Engineer: The target is a Mut7-C RNAse domain-containing protein from Pseudomonadota: MRAMPRFLCDEMLGQLCRYLRAAGYDALLARDGASDAQLLRQCREEGRHFLTQDTLIREHKAAHGVALALPHADLDRLIALLDEHYPLDWLSHAFTRCLLDNTILVAADAAASRRVPADALRPGEPLYQCPACGRIYWRGSHYKRMREKLAAWQAARG

The starting minibinder is: MSRYERTIERAKREERELVEEFKRKHPELWEEAMKLLEKYARQGWTEEDLIAYAEARRYGGFYGAR

Predicted starting complex, target first:
Amino acid sequence: MRAMPRFLCDEMLGQLCRYLRAAGYDALLARDGASDAQLLRQCREEGRHFLTQDTLIREHKAAHGVALALPHADLDRLIALLDEHYPLDWLSHAFTRCLLDNTILVAADAAASRRVPADALRPGEPLYQCPACGRIYWRGSHYKRMREKLAAWQAARG
Amino acid sequence: MSRYERTIERAKREERELVEEFKRKHPELWEEAMKLLEKYARQGWTEEDLIAYAEARRYGGFYGAR
Repeated sequence: MRAMPRFLCDEMLGQLCRYLRAAGYDALLARDGASDAQLLRQCREEGRHFLTQDTLIREHKAAHGVALALPHADLDRLIALLDEHYPLDWLSHAFTRCLLDNTILVAADAAASRRVPADALRPGEPLYQCPACGRIYWRGSHYKRMREKLAAWQAARG
Repeated sequence: MSRYERTIERAKREERELVEEFKRKHPELWEEAMKLLEKYARQGWTEEDLIAYAEARRYGGFYGAR
């Protein structure tokens, strides 16, 4: 069984980073102004793959085996390219990480549960919470639409 | 059209419908989301991503319409 890949996304790949987190992957978004050399060093130190839209990354010797250059394309195209390079599973670990800060979610506590809109509460549906930022996750329309995207990407893998 | 392509097209249609409904029901929150557009559009964010983010900021969590 292979370990799940970990990612660092350059600053222009915020949407991709958000969806990698939705699928349960450890994915960081680069800070504005970080150099490619700094980001490649971080990736090597932390065991991350560097995802970038900078095609000149190929000229860095440190990028070999670490970086993937991605085109300026919509999300579905980027996902297809990731599938060619990494053994991803879009559903098995889905919705286990905070979309905003990458922290692994936990069950929501009673105080957090009281902050959920009453019409979002359904018997038997789980509530999760980010222990770092406090945001609560529930299975509403945004969850359903994200899950449909993840399922379509998973089906495309064959 | 493949099963994958049909699923993607349905999702795109549903996204447009969600955005239009959100604009009508929550005009102030829509305006907040649009103030973020310049910052996040270059990162690939869609209008749906922005309204989900605006909801998360306003209400402290991710809210889905019923």

Analyst: Every structure and binding outcome here is predicted, and none is measured.

Engineer: Does Y53E+Y63N hurt binding?

Analyst: No, it is predicted to help, and both substitutions carry forward. The binder's Tyr53 rests against target Leu100, whereas Glu53 forms salt bridges with target Arg18 and Arg135. In the binder's loop, Asn63 keeps tyrosine's contact with target Trp138 and adds hydrogen bonds to it and the Gly140 backbone. Either change could account for the gain.

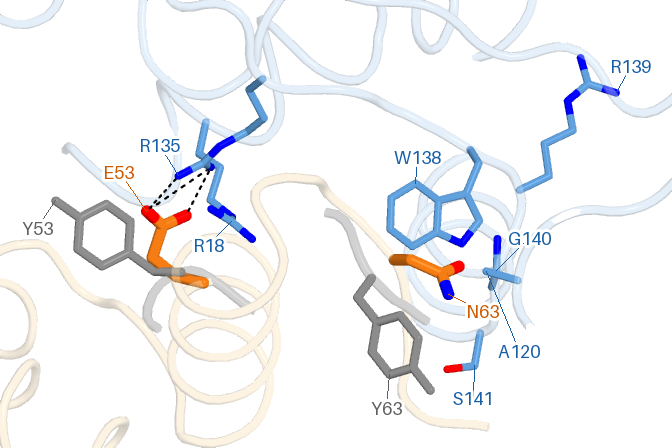
Y53E+Y63N near target Arg18, Arg135, Trp138 and Gly140, with old side chains gray, new ones orange and target residues blue. In every panel, a dashed line is a polar contact in that particular model; the text counts only contacts that most of the models share.

Engineer: If we introduce G61L, should we expect an improvement?

Analyst: No, expect no meaningful change, so glycine stays. Leucine in this binder loop lies against target Ile136 and Trp138, which glycine only grazes, but neighboring binder Phe62 loses a backbone hydrogen bond with Trp138. The effects may cancel.

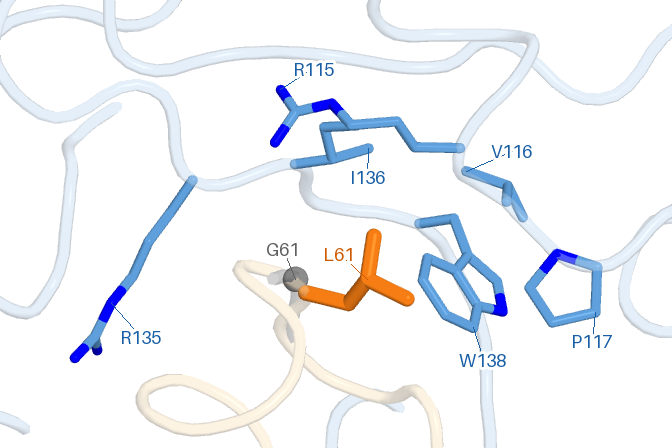
G61L beside target Arg135, Ile136 and Trp138.

Engineer: Does E55Y give better affinity than the best design so far?

Analyst: Yes, better predicted affinity, and it is kept. On the binder's third helix, Glu55 hydrogen-bonds to target His142, while Tyr55 leans on target Trp138. Binder Leu18 and Ile51 also gain contact with target Arg145 and His142, respectively. Tryptophan's broad ring probably suits an aromatic partner.

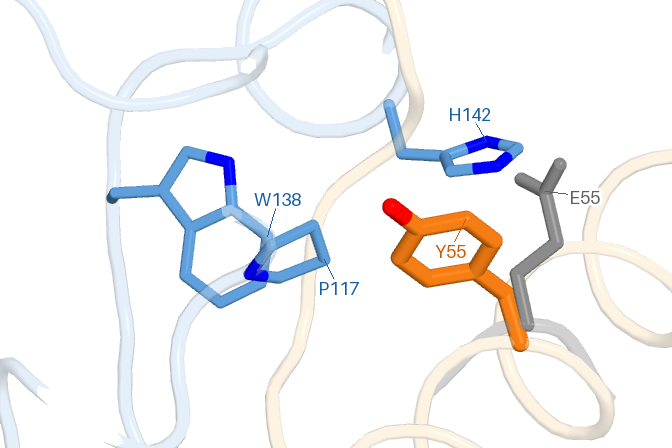
E55Y with target Pro117, Trp138 and His142.

Engineer: How do you rate A56D for binding?

Analyst: Most likely harmful, by prediction, so alanine stays. Ala56, on the binder's third helix, sits snugly against target Arg135. Aspartate hardly engages that arginine despite the opposite charge, so it may pay for shedding water without earning a salt bridge.

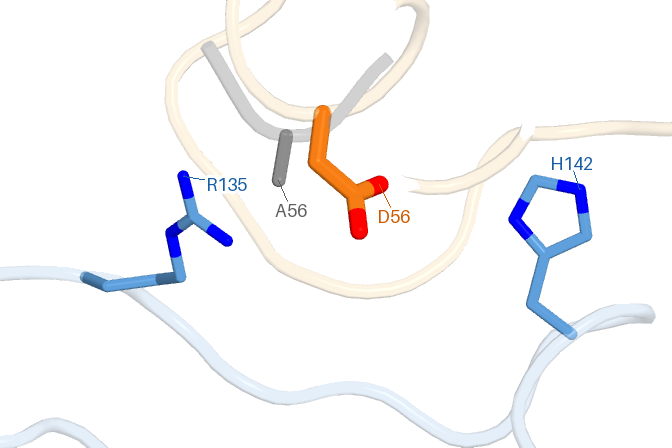
A56D with target Arg135 and His142.

Engineer: Does L18F hurt binding?

Analyst: No, it helps in the prediction and carries forward. Leu18, on the binder's first helix, touches target Arg145. Phenylalanine spans Ser141, His142 and Arg145, and binder Phe22 also reaches His142, although binder Phe62 loses target His142 and Tyr143. The larger ring seems to cover this target helix more fully.

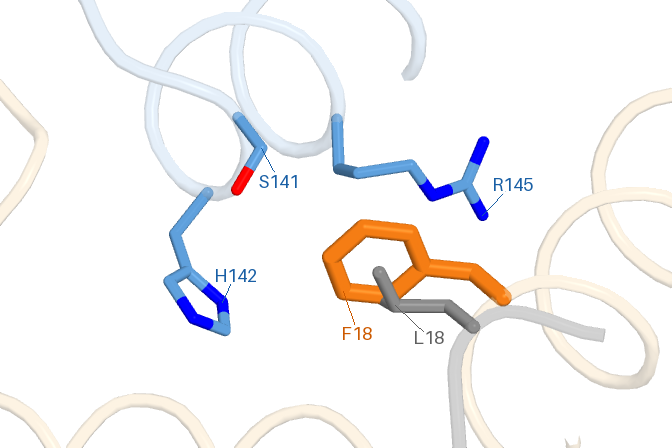
L18F beside target Ser141, His142 and Arg145.

Engineer: Should we expect Y55N to improve the binder?

Analyst: No, expect a large decline, so tyrosine stays. Binder Asn55 contacts target His142 instead of Trp138, and binder Phe18 loses target Ser141. This single substitution supports the idea that position 55 needs a large ring that reaches the tryptophan.

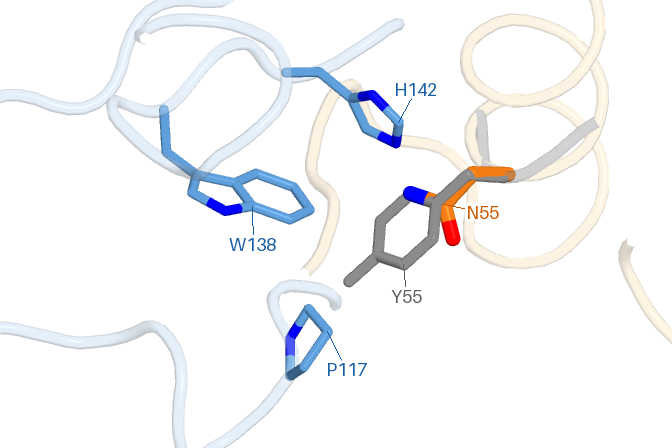
Y55N with target Pro117, Trp138 and His142.

Engineer: Does E53T+Y55E give better affinity than the best design so far?

Analyst: No, far poorer predicted affinity, and neither is kept. Binder Thr53 lacks glutamate's salt bridge to target Arg135, while Glu55 trades target Trp138 for a hydrogen bond to His142. Both losses plausibly matter, but this trial cannot apportion them.

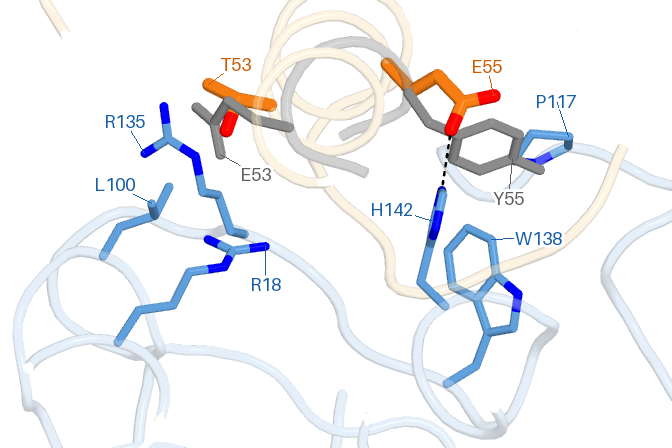
E53T+Y55E with target Arg18, Arg135, Trp138 and His142.

Engineer: How does A56Q rate?

Analyst: Most likely neutral in the model, so alanine remains. Binder Gln56 stays against target Arg135 and adds a hydrogen bond to it. Given aspartate's result, preserving that close contact may matter more than adding a polar group.

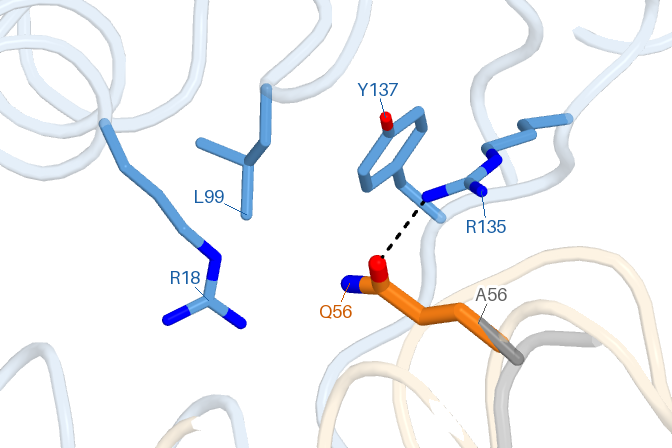
A56Q near target Arg18, Leu99, Arg135 and Tyr137.

Engineer: Does Y4V hurt binding?

Analyst: No, predicted binding is essentially unchanged, and the substitution is set aside. Tyr4, early in the binder's first helix, touches target Ala156, while valine finds no lasting partner. That contact appears dispensable.

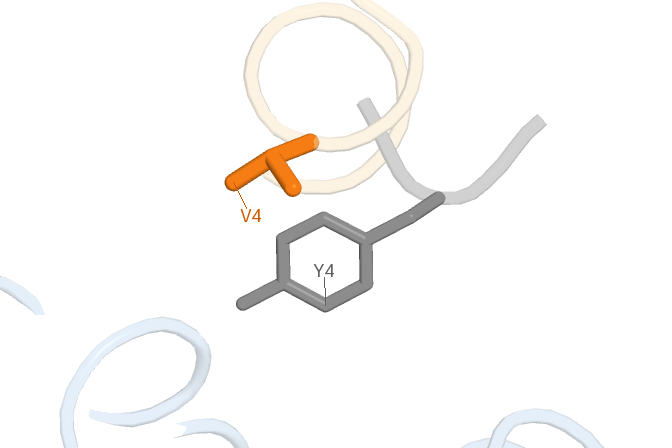
Y4V, with the old binder overlaid on the new pose and no target residue near enough to draw.

Engineer: If we introduce A65H+R66M, should the binder improve?

Analyst: No, expect no real change, and neither carries forward. At the binder's tail, Ala65 and His65 both merely brush target Trp138, with histidine also grazing Ser141. Met66 loses arginine's faint contact with target Arg139. These end residues seem to contribute little.

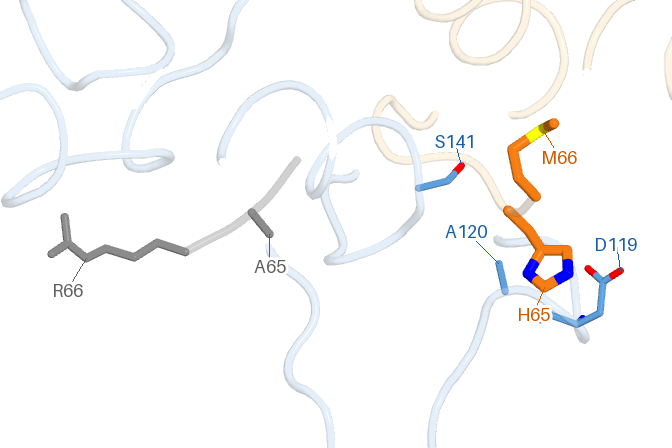
A65H+R66M near target Asp119, Ala120 and Ser141, with the old binder overlaid on the new pose.

Engineer: Does I51R give better affinity than the best design so far?

Analyst: No, much poorer computed affinity, so isoleucine stays. Ile51, on the binder's third helix, presses against target His142, which arginine scarcely contacts. The salt bridge from binder Glu14 to target Arg145 also disappears. A long, charged side chain probably fits badly where a compact hydrophobic one sits.

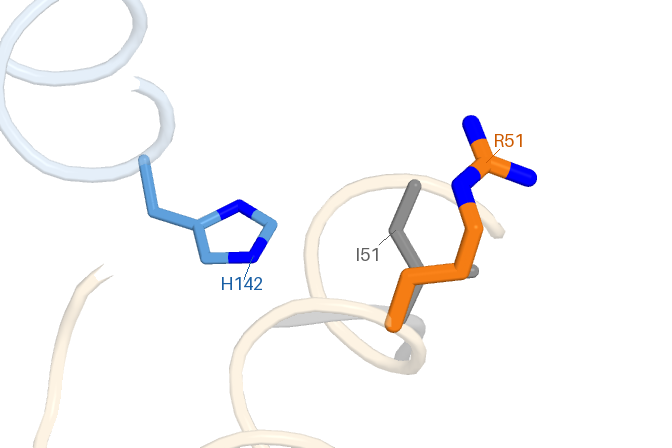
I51R with target His142.

Engineer: How do you rate G64V?

Analyst: Most likely harmful, according to the prediction, so it is dropped. The binder's loop Gly64 only skims target Trp138. Valine reaches target His142, but binder Phe22 loses that histidine, and binder Phe18 and Glu14 lose their Ser141 contact and Arg145 salt bridge. The added bulk may displace more useful interactions.

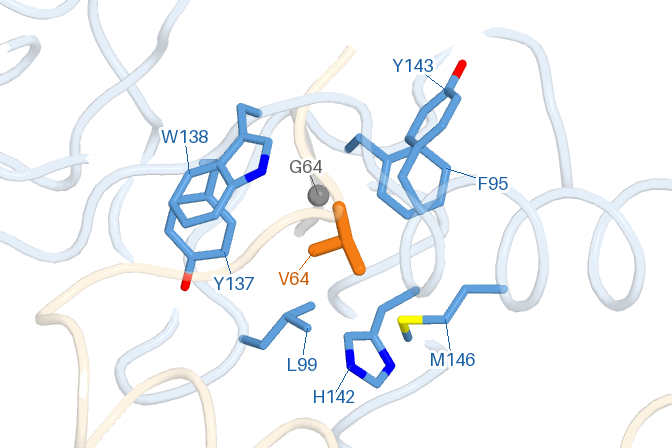
G64V among target Tyr137, Trp138, His142 and Tyr143.

Engineer: Does G44N hurt binding?

Analyst: No, modelled binding is about the same, and glycine remains. In the loop before the binder's third helix, Asn44 keeps the backbone hydrogen bond to target Gln15 and adds bonds to Gln15 and the Ala73 backbone. Binder Gln43 loses its backbone bond with target Gly14, however, and binder Glu14 loses its salt bridge, perhaps offsetting the additions.

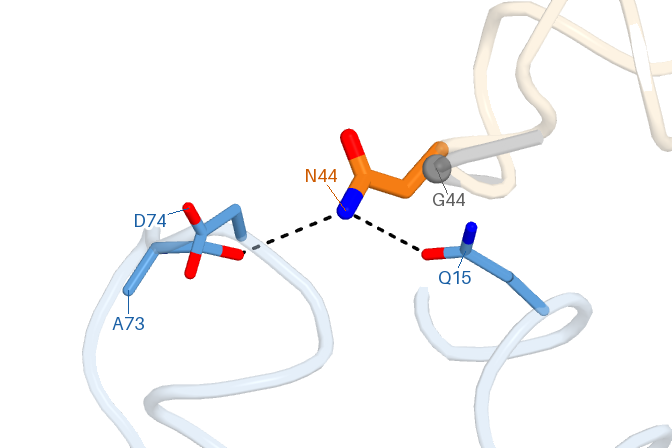
G44N near target Gln15, Ala73 and Asp74.

Engineer: Should we expect E14Y+W45Q to improve things?

Analyst: No, expect a steep decline, so both are discarded. Beforehand, Glu14 on the binder's first helix pairs with target Arg145, and the binder's loop Trp45 lies across target Gln15 and Arg18. The variant cannot be placed reliably on the target, so there are no new contacts to explain the drop, and neither substitution can be singled out.

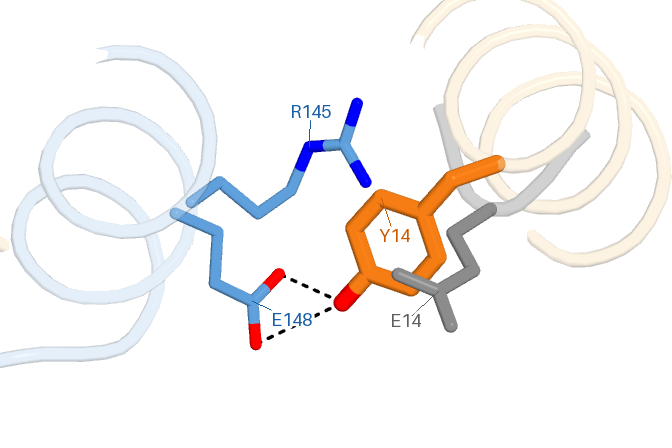
E14Y with target Arg145 and Glu148.

Engineer: Does A52D+Y55H give better affinity than the best design so far?

Analyst: No, poorer expected affinity, and neither is kept. On the binder's third helix, Asp52 retains alanine's contact with target His142, adding a hydrogen bond there and a salt bridge to Arg145. But binder His55 contacts His142 instead of target Trp138, and binder Phe18 loses target Ser141 and His142. The result fits the other replacements of Tyr55, though aspartate's own effect is unresolved.

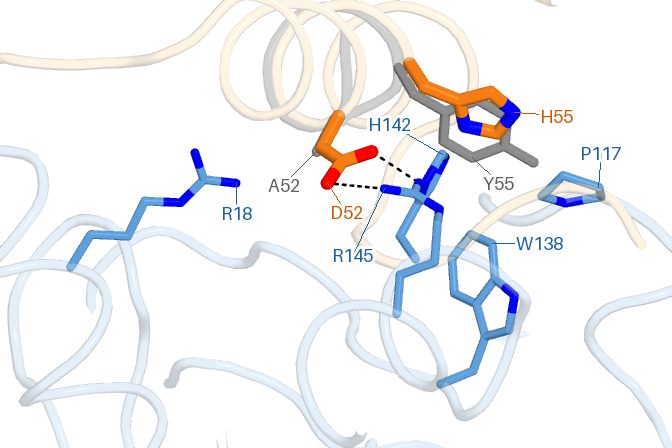
A52D+Y55H with target Trp138, His142 and Arg145.

Engineer: How does E14Y+G44Y rate?

Analyst: Most likely very harmful, by prediction, so neither carries forward. Binder Tyr44 keeps the backbone bond to target Gln15 and adds hydrogen bonds to target Gln53 and His72, while binder Gln43 loses its backbone bond with target Gly14. Binder Tyr14 gives up the salt bridge to target Arg145. Both trials containing E14Y fare badly, which suggests the glutamate matters, but neither isolates it.

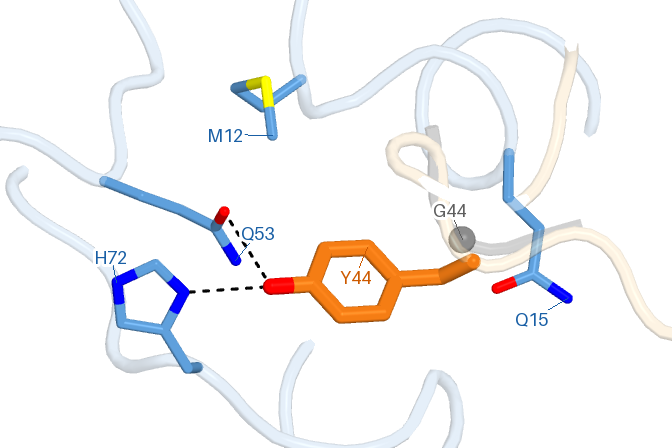
G44Y near target Met12, Gln15, Gln53 and His72.

Engineer: Which design is best overall?

Analyst: The one carrying L18F+Y53E+E55Y+Y63N, which is predicted to bind far better than the start and has a confidently modelled interface: MSRYERTIERAKREEREFVEEFKRKHPELWEEAMKLLEKYARQGWTEEDLIAEAYARRYGGFNGAR

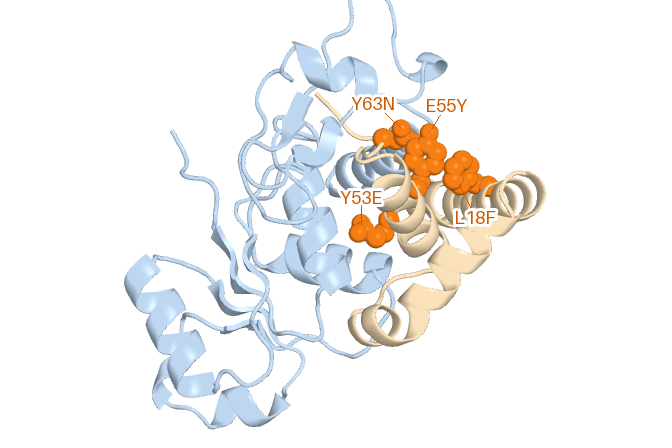
The final complex, with the target pale blue, the binder pale orange and side chains that differ from the start as orange spheres.

Engineer: What does this target want from a binder?

Analyst: The predictions favor large aromatic rings at two binder positions: Tyr55 against target Trp138, and Phe18 across target Ser141, His142 and Arg145. They also favor hydrophobic Ile51 against that histidine, glycine at binder position 64, and alanine or glutamine at 56 against target Arg135.

Around these, the preferred design meets the target's arginines with acids: binder Glu53 pairs with Arg135, Glu14 and Glu48 with Arg145, and Asp49 with Arg18. Binder Trp45 covers target Gln15 and Arg18, and binder Asn63 adjoins Trp138. The evidence here is weaker, because these positions change only in pairs or not at all.

The predictions argue against smaller polar residues at binder position 55, arginine at 51, aspartate at 56 and valine at 64. The substitutions at the binder's ends make little difference, and extra loop contacts bring no predicted gain when existing ones are lost.